Sequence changes in a 75-residue minibinder against perforin-1-like

The target is perforin-1-like from Poeciliinae.

Target sequence: MPSCLTSGFLLVSLLLQIGTNAAPLEPGHDLLEDKADGDVGARRNMLGTLTVIIVRGIGLNGDKIGDTDAFAKMWYGAMYFRTEEIKSDNPTWNAVFNLGHVETHLPLKVEVWDQDPTHDDCLISCTHYLTQGTHTFTCPGNGQLEVKYSLTCDPGLTGKQCELYQ

Starting binder sequence: QGEEIKPDAKNAYVAYIIKKDGKTYYYAELIEDGKLKKKYSKLTKEQLQKAIQKMIKKAKKKGFKFYYEQPRKLQ

Every structure and binding outcome described here comes from computation, not from measurement.

1. After K58->L, R72->K and L74->V, the binder is predicted to bind tighter, and the design becomes the new parent sequence. Position 58 lies on the binder's helix, where the lysine packs on target L32 and D34; the leucine keeps only L32. In the C-terminal loop, K72 now packs on target R82 despite the like charge, and binder E69 also reaches R82. V74, like the leucine before it, has no steady contact. Leucine is a natural partner for L32, but the three mutations come together and none can be credited alone.

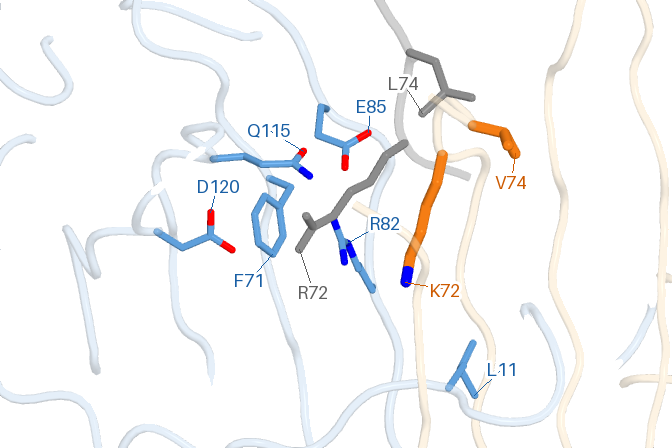
Close-up of R72->K and L74->V, with the old side chains in gray, the new ones in orange and target residues L11, F71, R82, E85, Q115 and D120 in blue. Here and below, any dashes link polar atoms that lie close in one sampled model; the text counts only contacts that most of the models share.

2. For binding to the target, F66->M is predicted to be strongly harmful, so F66 stays. This residue sits on the binder's last strand, where its backbone pairs with target A78 and Y80 and its ring packs on M79 and F81. With methionine, the model no longer settles on a reliable placement. The likely reason is the loss of the aromatic ring, which a flexible chain does not replace.

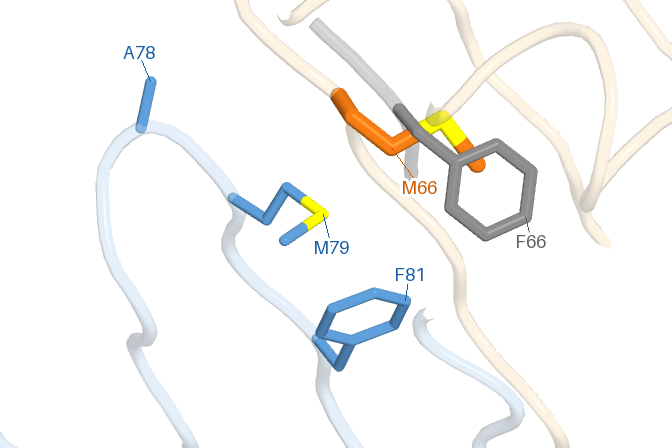
Close-up of F66->M with target residues A78, M79 and F81.

3. Once E69->F is made, the binder is predicted to grip the target far more loosely than the parent sequence does, and the mutation is dropped. E69, on the same last strand, packs on target L11, Y80 and R82. The phenylalanine design has no dependable pose. Glutamate's negative charge suits the neighboring arginine, and an uncharged ring probably cannot stand in for it.

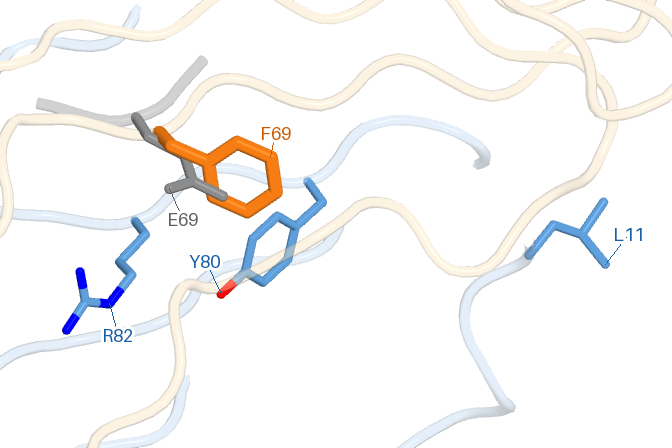
Close-up of E69->F with target residues L11, Y80 and R82.

4. E29->A and P71->A together are predicted to be highly favorable for binding, and both are carried forward. E29, on the second strand, only grazes target Q17, and A29 has no steady contact. Position 71, in the C-terminal loop, packs on target E84 before and after. The binder shifts: V14 now packs on L15, L43 on L31 and L58 on A36, while L43 leaves P27 and K38 loses its salt bridge with D30. The added nonpolar contacts may outweigh that loss, but this design does not separate the two mutations.

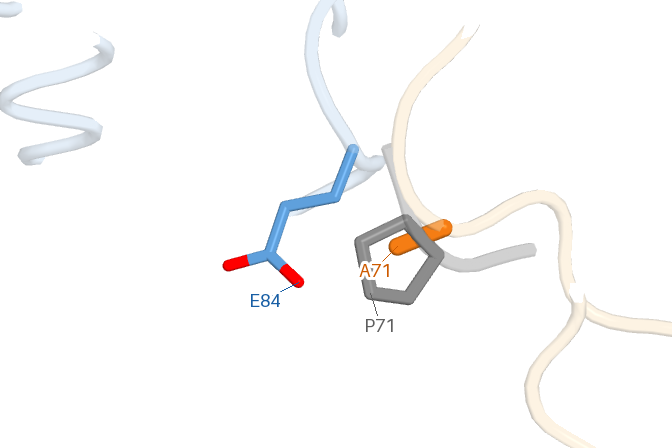
Close-up of P71->A with target residue E84.

5. The binder is altered by Y16->N and F66->L. Its predicted grip on the target is thereby greatly loosened, and neither mutation is kept. Y16, on the first strand, packs on target L15; F66 holds its strand pairing with A78 and Y80 and packs on M79 and F81. The altered design has no trustworthy pose. Asparagine is a poor match for a leucine, and leucine, like methionine earlier, lacks the ring of F66, though the shares of the two mutations remain unknown.

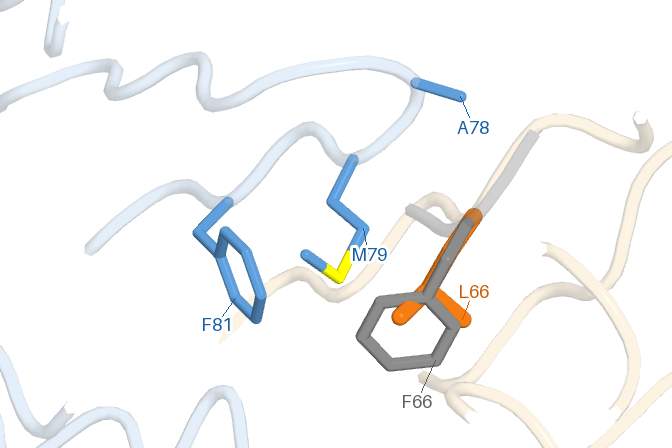
Close-up of F66->L with target residues A78, M79 and F81.

6. After A71->P, the binder is predicted to bind more loosely, so A71 is retained. This single mutation restores the starting residue. A71 packs on target E84, whereas P71 merely brushes L15. The pose moves, and neighboring Q70 gives up its backbone pairing with R82 and its packing on T83 and F97. New hydrogen bonds from Q70 to R82 and E85, and packing of K65 on A78, do not appear to compensate. Proline's rigidity may disturb this end of the strand.

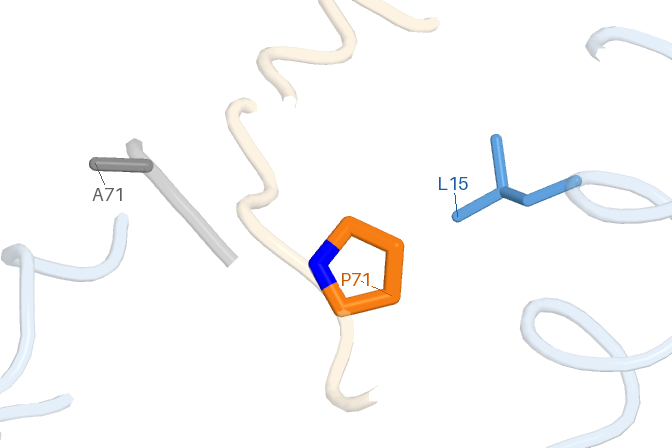
Close-up of A71->P with target residue L15, the old binder laid onto the new pose.

7. For binding to the target, the combination of L36->F, L43->I and Y67->L is predicted to be severely harmful, and the parent sequence stands. L36, on the third strand, lightly touches target I18 and A22; L43, in a loop, packs on L31; Y67, on the last strand, packs on L11 and Y80. No firm pose emerges for the new side chains. Leucine removes the aromatic ring and hydroxyl of Y67, a plausible contributor, but the mutations are not separated.

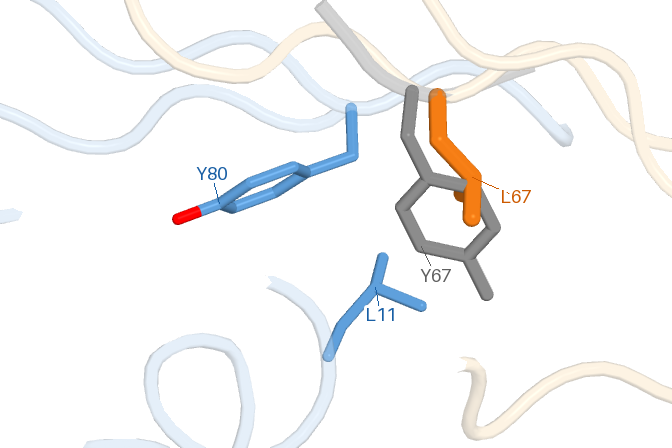
Close-up of Y67->L with target residues L11 and Y80, the variant laid onto the earlier design's pose.

8. Once L43->V, I56->V and F64->R are made, the binder is predicted to grip the target much more loosely than the parent sequence does, and none is adopted. L43 packs on target L31, and I56, on the helix, packs on M79 and L99. F64, in the loop before the last strand, has slight contact with A78. The model cannot place the new design with confidence. Both valines are smaller than the residues they replace and may fill the nonpolar contacts less well, while the arginine adds charge; the cause stays shared.

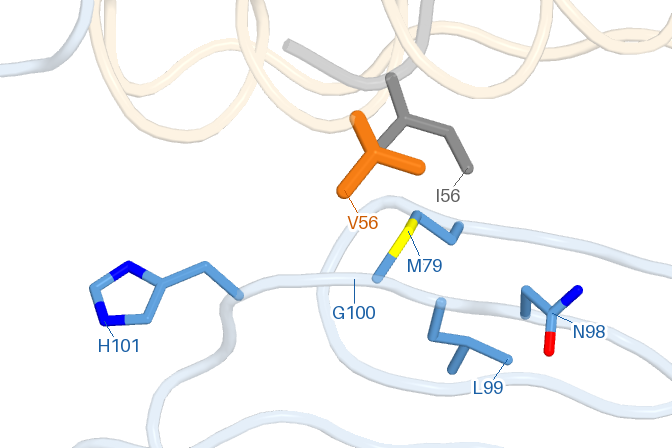
Close-up of I56->V with target residues M79, N98, L99, G100 and H101, the variant laid onto the earlier design's pose.

9. K39->M is predicted to be unfavorable for binding, and K39 remains. On the third strand, the lysine side chain hydrogen-bonds to the backbone of target G19 and packs on G19 and A22. Methionine keeps only the packing on A22. Away from the mutation, A71 no longer packs on E84, and K72 moves away from R82. Methionine cannot make the lysine's polar contact, which probably explains the weaker prediction.

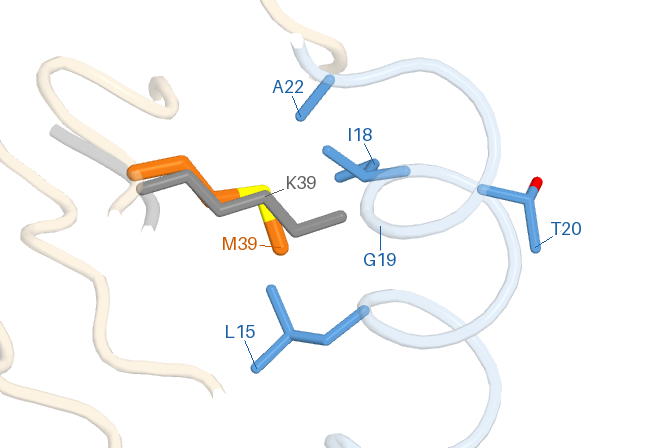
Close-up of K39->M with target residues L15, I18, G19, T20 and A22.

10. The binder is altered by E4->V and Y67->W. Its predicted grip on the target is thereby loosened by a wide margin, and the parent sequence is unchanged. V4, in the N-terminal loop, gains packing on target L15, where E4 had no steady contact. W67 keeps Y80 but loses L11. The pose shifts: Y40 gains a hydrogen bond to the backbone of L31 and E69 a salt bridge with R82, but V14, K39 and L43 lose packing on L15, A22 and L31. Tryptophan's extra bulk may fit poorly, though E4->V is not ruled out.

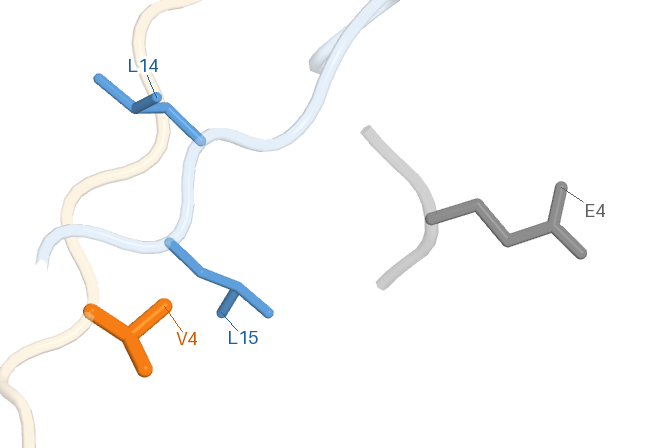
Close-up of E4->V with target residues L14 and L15, the old binder laid onto the new pose.

11. After K72->R, the binder is predicted to bind tighter, and this design becomes the parent sequence. The mutation restores the starting arginine in the C-terminal loop. K72 packs on target V12 near the like-charged R82; R72 packs on R82 itself. Elsewhere Y16 gains packing on V12 and K54 a salt bridge with D30, while A71 leaves E84. Arginine spreads its charge over a broader, flatter group, which may make the like-charged neighbor easier to tolerate.

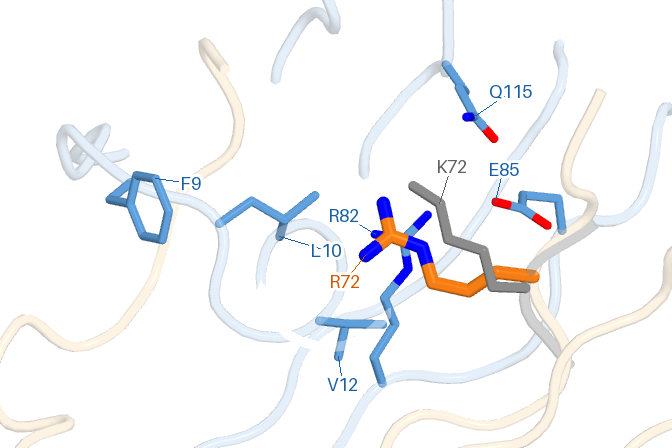
Close-up of K72->R with target residues F9, L10, V12, R82, E85 and Q115.

12. For binding to the target, G2->M, I5->V and Y40->N together are predicted to be harmful, and all three are left out. Positions 2 and 5 lie in the N-terminal loop: neither G2 nor M2 makes steady contact, and V5 loses a faint touch on target S7. Y40, on the third strand, packs on L25 and L31; N40 hardly meets L31. K38 gains packing on L31, but Y13 leaves L32 and K54 loses its salt bridge with D30. The contacts do not show which mutation is responsible.

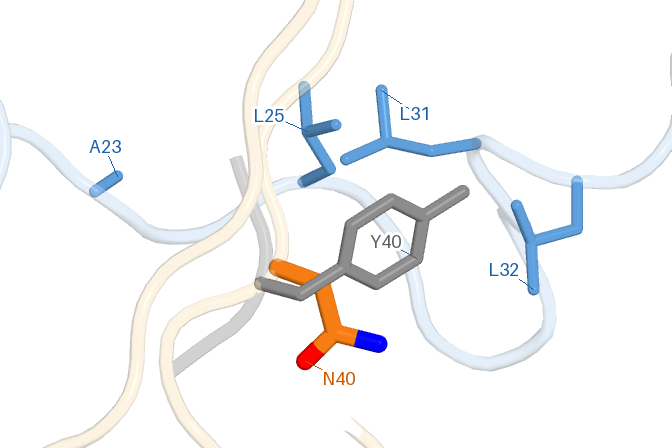
Close-up of Y40->N with target residues A23, L25, L31 and L32.

13. Once Y40->K, Q47->E and I56->Q are made, the binder is predicted to grip the target far more loosely than the parent sequence does, and the design is set aside. K40 loses the packing on target L25 and L31, and E47, on the helix, loses Q47's packing on L25. Q56 trades packing on M79 and L99 for a hydrogen bond to the backbone of N98. In the shifted pose, Y13, Y16 and K54 also lose their contacts with L32, V12 and D30. A polar side chain at 56 suits its nonpolar neighbors poorly, a likely but unproven contributor.

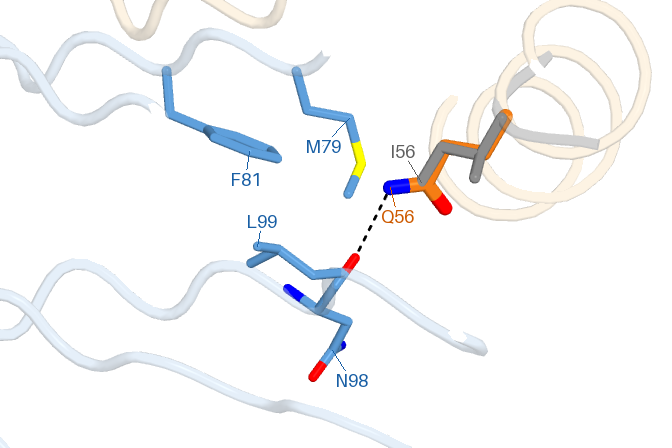
Close-up of I56->Q with target residues M79, F81, N98 and L99, the old binder laid onto the new pose.

14. M55->L, Y68->W and Q70->N in combination are predicted to be markedly unfavorable for binding, so the parent sequence holds. M55, on the helix, packs on target L32. Y68, on the last strand, pairs through its backbone with Y80 and R82 and packs on F81 and F97. Q70, just beyond, pairs with R82 and packs on T83 and F97. The new design lacks a reliable pose. Tryptophan's larger size or asparagine's shorter chain could disturb this edge, but nothing separates the three.

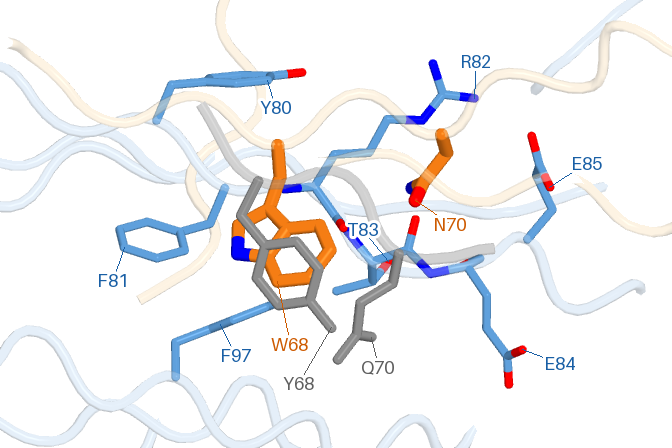
Close-up of Y68->W and Q70->N with target residues Y80, F81, R82, T83, E84, E85 and F97, the variant laid onto the earlier design's pose.

15. The binder is altered by E4->S, K6->D and K60->D. Its predicted grip on the target is thereby drastically loosened, and no mutation is carried forward. E4 packs on target T6, and K6 has no steady contact. K60, on the helix, hydrogen-bonds through its side chain to the backbone of H101. The model finds no convincing placement for the design. Aspartate is shorter than lysine and oppositely charged, so K60->D is a plausible cause, not an isolated one.

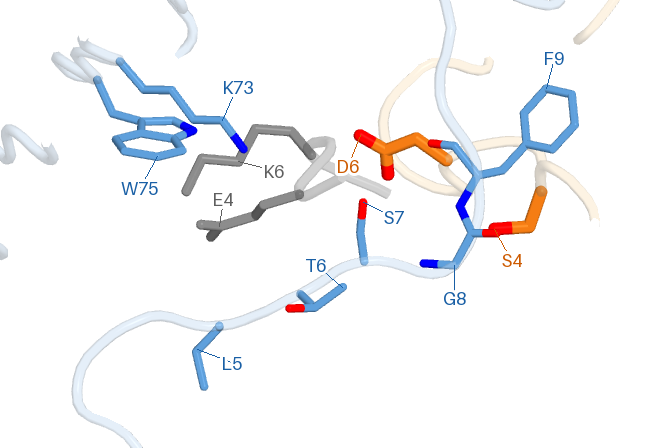
Close-up of E4->S and K6->D with target residues L5, T6, S7, G8, F9, K73 and W75, the variant laid onto the earlier design's pose.

16. After I56->M and Y67->F, the binder is predicted to bind more loosely, and both original residues stay. M56 still packs on target M79 and L99, and F67 still packs on L11 and Y80. The listed contacts therefore do not explain the result. Phenylalanine does lack tyrosine's hydroxyl, which may matter, but the effect could equally come from position 56.

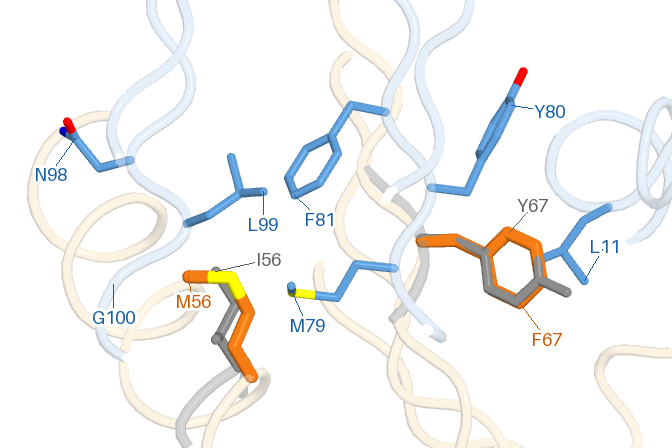
Close-up of I56->M and Y67->F with target residues L11, M79, Y80, F81, N98, L99 and G100.

17. For binding to the target, I31->Y with Y40->K is predicted to be inconsequential, and the parent sequence is kept. I31, on the second strand, loses its packing on target L11 when it becomes tyrosine, and K40 gives up L25 and L31. The pose shifts, and Y13, V14 and Y16 lose packing on L32, L15 and V12. Why so many lost contacts cost so little is not apparent from the structure.

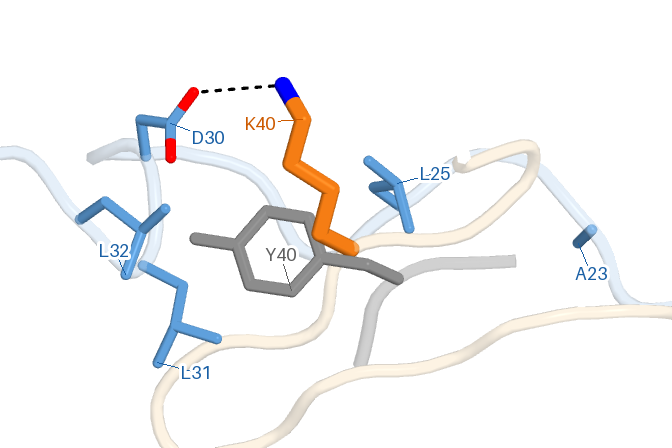
Close-up of Y40->K with target residues A23, L25, D30, L31 and L32.

18. Once E3->D and Y40->K are made, the binder is predicted to grip the target about as tightly as the parent sequence does, which remains in place. E3, in the N-terminal loop, only skims target T6, and D3 has no steady contact. K40 exchanges packing on L25 and L31 for a salt bridge with D30. I5 gains L14, while Y13 leaves L32, I31 leaves L11 and K54 loses D30. The new charge pairing may offset the lost packing.

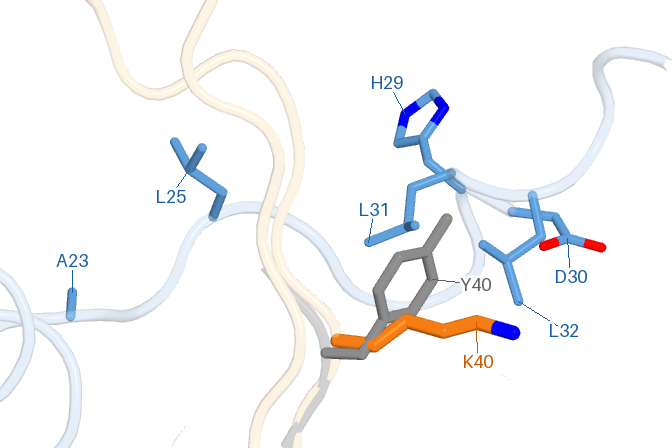
Close-up of Y40->K with target residues A23, L25, H29, D30, L31 and L32.

The best design is the one reached with K72->R. It is predicted to bind far better than the starting binder, from which it differs by E29->A, K58->L, P71->A and L74->V; position 72 is back to arginine.

Best binder sequence: QGEEIKPDAKNAYVAYIIKKDGKTYYYAALIEDGKLKKKYSKLTKEQLQKAIQKMIKLAKKKGFKFYYEQARKVQ

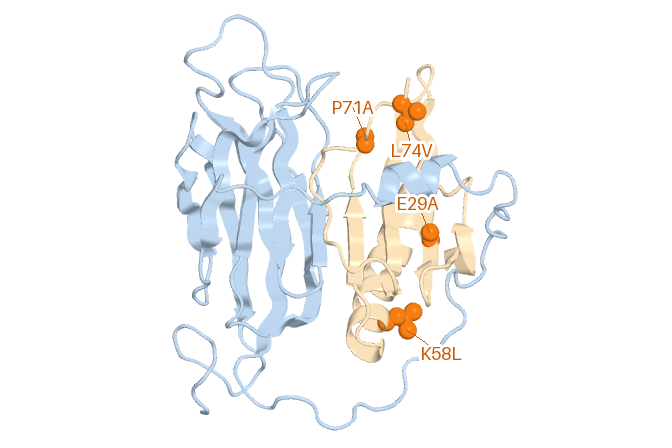
The whole final complex, with the target in pale blue, the binder in pale orange and the side chains that differ from the start as orange spheres.

What this target wants from a binder

The predictions favor a last strand that pairs with target residues 78 to 82. F66 is its clearest requirement: methionine alone is strongly disfavored, and leucine fails in company, so phenylalanine is the safe choice. E69 should keep its negative charge near R82 rather than become phenylalanine. Y67 is best left as tyrosine, since leucine, tryptophan and phenylalanine all appear in weaker designs, though always beside other mutations. Y68 and Q70 also merit caution, on combined evidence only. Just beyond the strand, alanine is preferred to proline at 71, and arginine to lysine at 72 in the later background.

On the helix, I56 faces M79 and L99. Valine, glutamine and methionine there all accompany losses, so isoleucine is the prudent choice, without proof from a single mutation. L58 belongs to the best design, but its own share is unknown. K60 is better not exchanged for an acid, again on combined evidence. On the third strand, K39 should keep a side chain able to hydrogen-bond to the target's backbone, as methionine alone is disfavored. Position 40 is more forgiving: lysine is tolerated in two pairings, so packing on L25 and L31 is not essential there. Overall, the predictions favor rings and nonpolar side chains against the target's greasy patches, well-placed charges near R82 and the acidic loop, and caution about changing several contact residues at once.